The target is an M48 family peptidase from Rhodobacterales, or possibly one domain of it.

Target sequence: MPRRFLVLLAVPLALAACDAPQSGAGRASLPRPKPPVVTVETGPDARTAAANFLAVAQDMEPRIESECLARSHGRRNCDYQVMVDERPEPQPNAFQTLDDRGRPIVAFNLALIAEARNRDELAFVMGHEAAHYILGHLEQKTSDASKGALILGALAAASGADADGVAQARDFGAEMGARAYSKDYELQADALGTVIAWNAGYDPERGALFFTRLPDPGHSFLGTHPANGERIAVVHRVTAALRRGTFRGF

Starting nanobody (VHH) sequence: QVQLQESGGGLVQAGGSLRLSCAASGRTFGLYAIGWFRQAPGKEREFVAAITLIDGTTNYADSVKGRFTISRDNAKNTVYLQMNSLKPEDTAVYYCAASKVLDSEDLYDYWGQGTQVTVSS

Every structure and binding outcome described here is computed rather than measured in an experiment.

## Step 1: T57F + D103W

In the starting design, our first template, T57 in CDR2 rests against target H73, and D103 in CDR3 lies against target F250. Making both aromatic sharply reduces predicted binding.

The variant cannot be placed reliably on the target, so there are no new contacts to inspect. The rings may be too bulky, but either change could be responsible. Neither is kept.

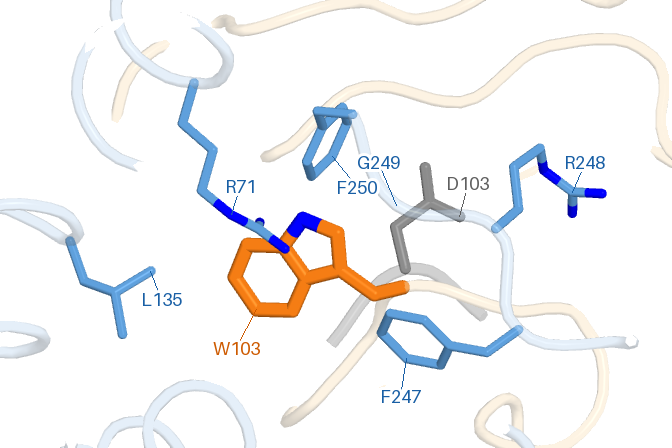
D103W overlaid on the template's pose, with the old side chain in gray, the new one in orange, and target residues including R71, F247 and F250 in blue. Here and below, any dashes link polar atoms that lie close in one sampled model; the discussion ignores those that don't recur across predictions.

## Step 2: F29S + I54Y

The binder's F29, in CDR1, sits against target Y181, while its I54, in CDR2, only grazes a patch that includes target L135 and Q140. Predicted binding improves, and this variant becomes the template.

S29 keeps the contact with target Y181 and adds a hydrogen bond to it, while Y54 settles against target L135 and Q140. These gains plausibly outweigh a lost hydrogen bond from the binder's G30 backbone to target Q188, though this step cannot divide the credit between the changes.

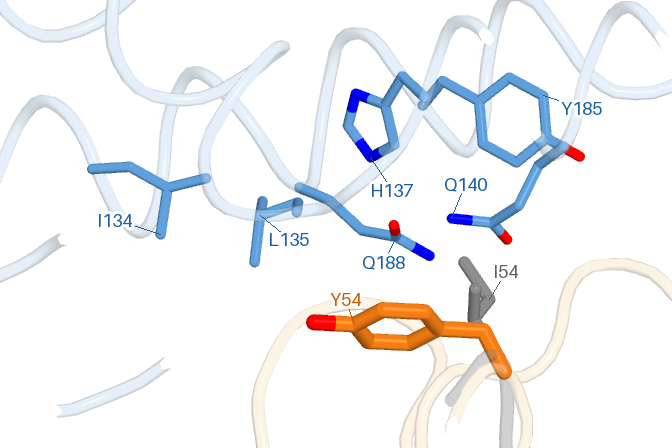
I54Y among target residues including L135, H137 and Q140.

## Step 3: D103E + D106Y

Both changes fall in CDR3. In the template, D103 pairs with target R71 and touches F250, while D106 forms a salt bridge with target R244 and contacts R237, A241 and T246. The result is a large reduction in predicted binding, and both aspartates stay.

E103 keeps the same partners. So does Y106, but a neutral ring cannot form the salt bridge with target R244. That loss is the likeliest cause, although neither change is tested alone.

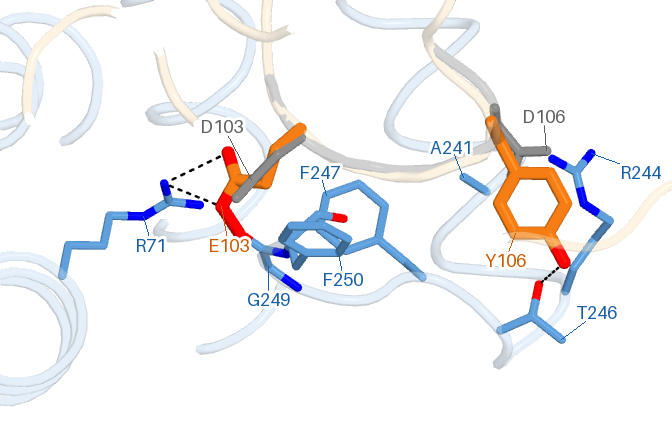
D106Y and D103E near target R71, R244, T246 and F250.

## Step 4: V101R

V101 in the binder's CDR3 leans on target L187. With arginine here, predicted binding is reduced, so the template stands.

The new positive charge lands close to target R237, and the binder shifts. It picks up hydrogen bonds elsewhere but loses packing against target Q188, A191 and F250. Charge repulsion probably makes this spot a poor fit for arginine.

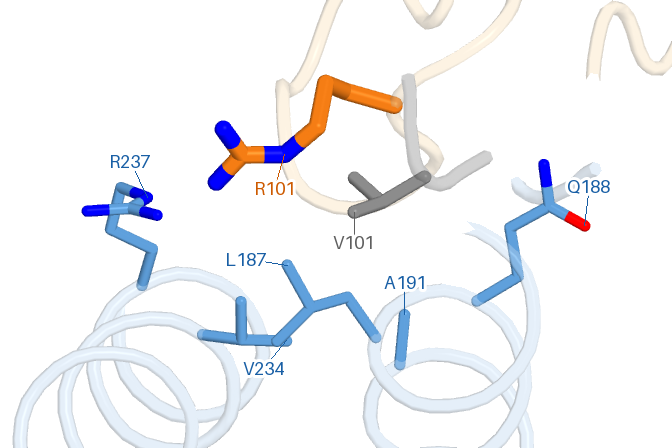
V101R with target residues including L187, V234 and R237.

## Step 5: S29D + K100F

The binder's S29 hydrogen-bonds to target Y181. Its K100, in CDR3, forms a salt bridge with target D184 and a backbone hydrogen bond to Q188. Predicted binding is essentially unchanged, and the pair is not adopted.

D29 merely brushes target D184, and F100 keeps only the backbone bond. The binder's G30 regains its bond to target Q188, but the contacts do not really explain why the losses cost so little.

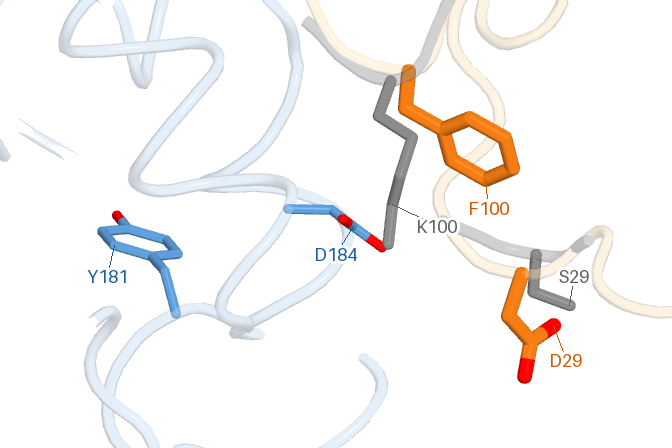
K100F and S29D beside target Y181 and D184.

## Step 6: S29Y + Y54I

This step puts a ring back at binder position 29, where serine bonds to target Y181, and restores isoleucine at 54, where tyrosine touches target L135 and Q140. Together they reduce predicted binding, and both are dropped.

Y29 touches target Y181 without the hydrogen bond, and I54 holds on to target L135 but not Q140. The salt bridge from binder D103 to target R71 also goes. This roughly reverses step 2, again without separating the two positions.

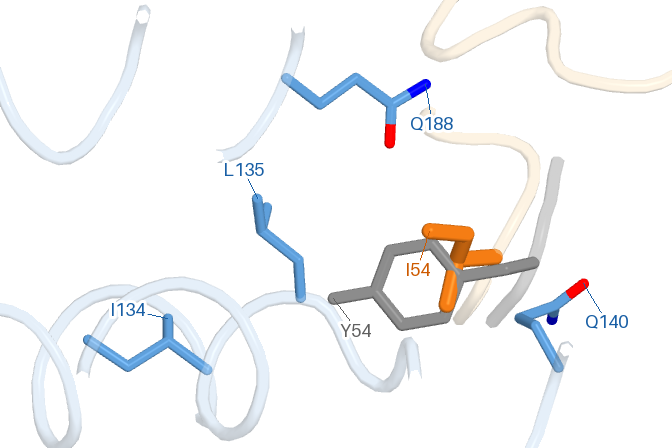
Y54I with target I134, L135, Q140 and Q188.

## Step 7: D55N

D55, in the binder's CDR2, has no consistent contact with the target. Swapping its carboxylate for an amide improves predicted binding, and D55N joins F29S + I54Y in the template.

N55 forms a hydrogen bond to the backbone of target R71. Unlike aspartate, asparagine can donate a hydrogen bond to a backbone carbonyl, which may explain the gain.

The wider interface adjusts too. Binder G30, Y32 and V101 gain contacts with target Q188, F250 and V234, respectively. Meanwhile, binder S29 loses its hydrogen bond, Y54 its contact with target Q140, and D103 its salt bridge.

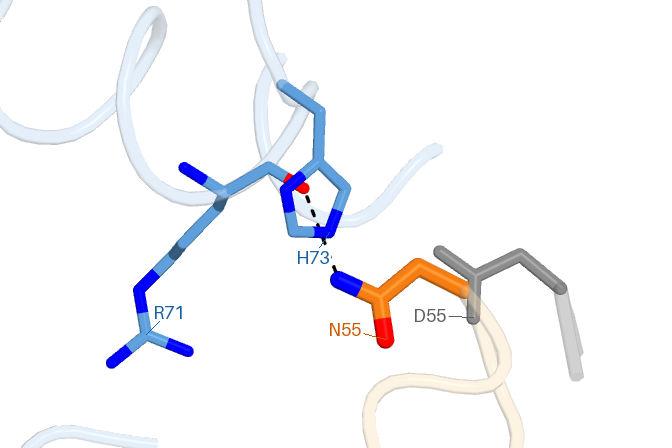
D55N next to target R71 and H73.

## Step 8: K100H

The binder's K100 still pairs with target D184 and bonds to Q188 through its backbone. Histidine reduces predicted binding, so lysine stays.

H100 retains the backbone bond, but an ordinary hydrogen bond to target D184 replaces the salt bridge. A shorter, mostly neutral side chain may be a poorer partner for that acid. Charge is unlikely to be the whole story, since K100F was tolerated alongside S29D on the earlier template.

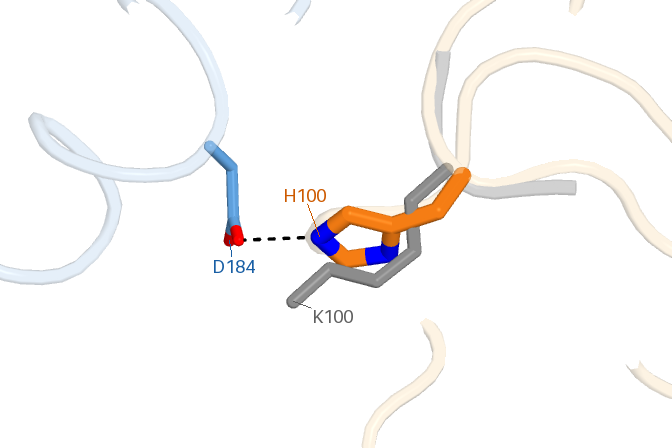
K100H beside target D184.

## Step 9: Y54D + N59A

In CDR2, Y54 rests on target L135 and N59 on target F250. Predicted binding is greatly reduced when both are replaced, and the template carries on.

No trustworthy pose emerges. An acid beside leucine and a shorter side chain beside phenylalanine could each weaken packing, but their effects cannot be told apart here.

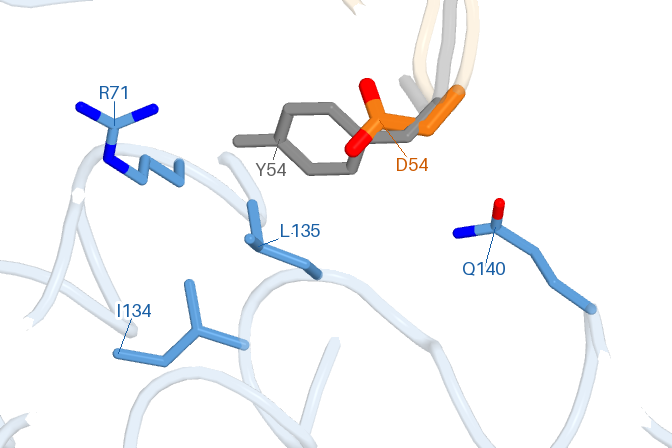
Y54D overlaid on the template's pose, with target R71, I134, L135 and Q140.

## Step 10: Y54N + N55D

These changes replace binder Y54, which touches target L135, and binder N55, which bonds to the backbone of target R71. Predicted binding drops steeply, and neither goes forward.

N54 finds a hydrogen bond to the backbone of target L135 and touches Q140, while D55 hardly reaches target R71. CDR3 also loses contacts. Undoing step 7 probably accounts for part of the drop, and removing the ring may add to it.

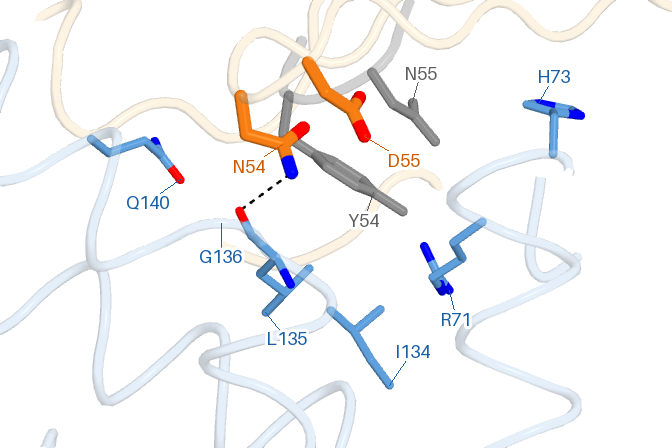
Y54N and N55D near target R71, H73, L135 and Q140.

## Step 11: Y32L

Y32, in the binder's CDR1, nestles among target L135, Q188 and F250, with hydrogen bonds to target R71 and the F250 backbone. Leucine leaves predicted binding reduced and is not kept.

L32 touches only target Q188, and several CDR3 contacts disappear. Leucine has neither tyrosine's reach nor its hydroxyl, so it probably cannot link these parts of the target.

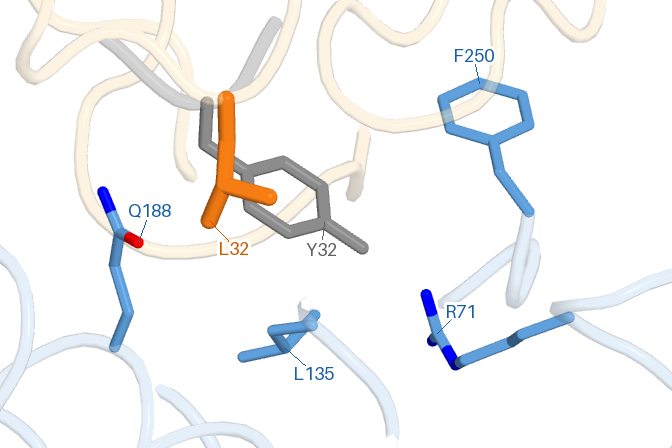
Y32L among target R71, L135, Q188 and F250.

## Step 12: Y54T

Here the binder's Y54, lying against target L135, is changed on its own. The reduction in predicted binding is large, and tyrosine remains.

T54 only skims target L135 and Q140. Binder N55 loses its bond to target R71, binder Y32 its packing on target F250, and binder R27 a salt bridge with target D184. The large ring may help seat the surrounding loops in a way threonine cannot.

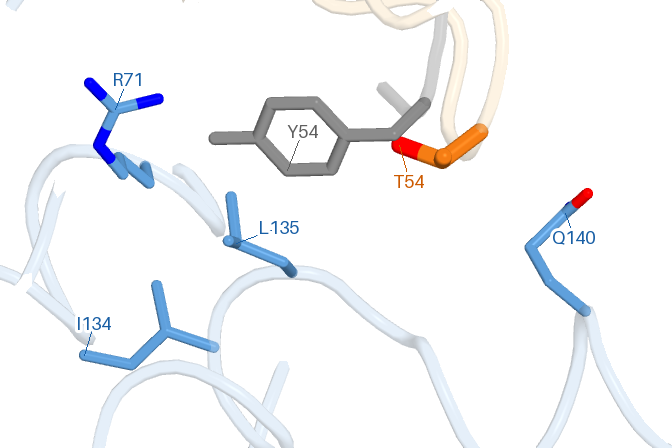
Y54T with target R71, I134, L135 and Q140.

## Step 13: L31D

L31, in the binder's CDR1, makes only glancing contact with target Q188. Aspartate strongly reduces predicted binding, so the template keeps leucine.

D31 has just as little contact, yet binder S29 comes off target Y181, and binder D103 loses a backbone hydrogen bond with target F250. The residue's own contacts do not explain this. Leucine may support the shape of CDR1.

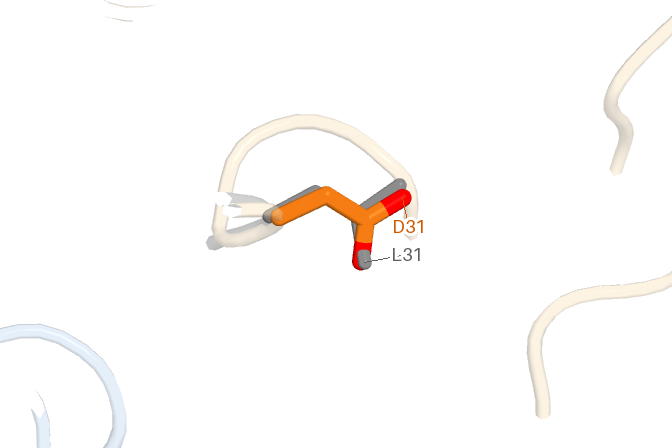
L31D, with no target residue close enough to be drawn.

## Step 14: Y54E

Glutamate puts a long, charged side chain where the binder's Y54 meets target L135. Predicted binding falls far below the template's, and the change is discarded.

E54 makes only faint contacts around target L135. Hydrogen bonds from binder N55 and D103 to the target's backbone vanish. A carboxylate is costly to pull out of water and likely makes a poor cover for this partly hydrophobic patch.

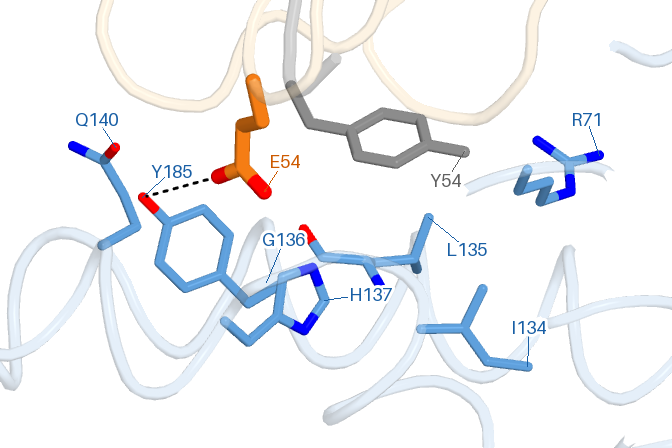
Y54E with target residues including L135, G136, Q140 and Y185.

## Step 15: Y54F

This change removes just the hydroxyl from binder Y54, which sits on target L135. Predicted binding is reduced, though less than with threonine or glutamate, and the template holds.

F54 lies against target L135 and G136, but binder Y32 loses packing on target F250, and binder V101 on target L187 and V234. The ring seems to supply part of tyrosine's benefit. The hydroxyl appears to matter too, although no hydrogen bond to the target accounts for it.

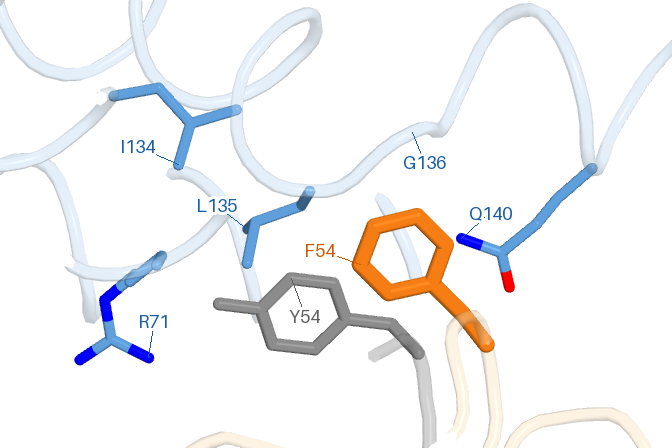
Y54F near target L135, G136 and Q140.

## What this target wants

The best design is the template from step 7, carrying F29S + I54Y + D55N. Its predicted binding is greatly improved over the start, and its interface is modelled with confidence.

Final sequence: QVQLQESGGGLVQAGGSLRLSCAASGRTSGLYAIGWFRQAPGKEREFVAAITLYNGTTNYADSVKGRFTISRDNAKNTVYLQMNSLKPEDTAVYYCAASKVLDSEDLYDYWGQGTQVTVSS

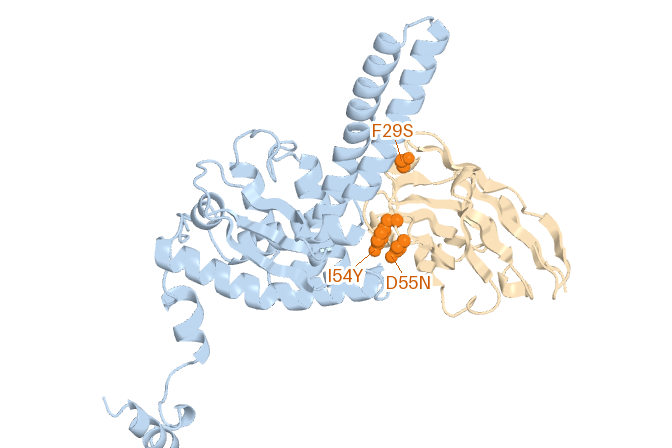
The final complex, with the target in pale blue, the binder in pale orange, and the F29S + I54Y + D55N side chains as orange spheres.

In CDR2, the predictions favor tyrosine at 54 against target L135 and asparagine at 55 for the backbone of target R71. Binder T57 and N59 add contacts with target H73 and F250.

In CDR1, they favor tyrosine at 32, linking target R71, L135, Q188 and F250, and leucine at 31 despite its minimal contact. Serine at 29 fits beside target Y181, though it was never tested alone, and binder R27 pairs with target D184.

In CDR3, the favored pattern is hydrophobic contact flanked by complementary charges. Binder V101 and L102 cover target L187, A191, V234, V238 and F247, while binder D103 holds target F250. Binder K100, D106 and D109 pair with target D184, R244 and R237, respectively.

On the binder, the predictions argue against small polar or acidic residues at 54, aspartate at 31, leucine at 32, histidine at 100 and arginine at 101. They also disfavor T57F + D103W and D103E + D106Y, although those changes can only be judged as pairs.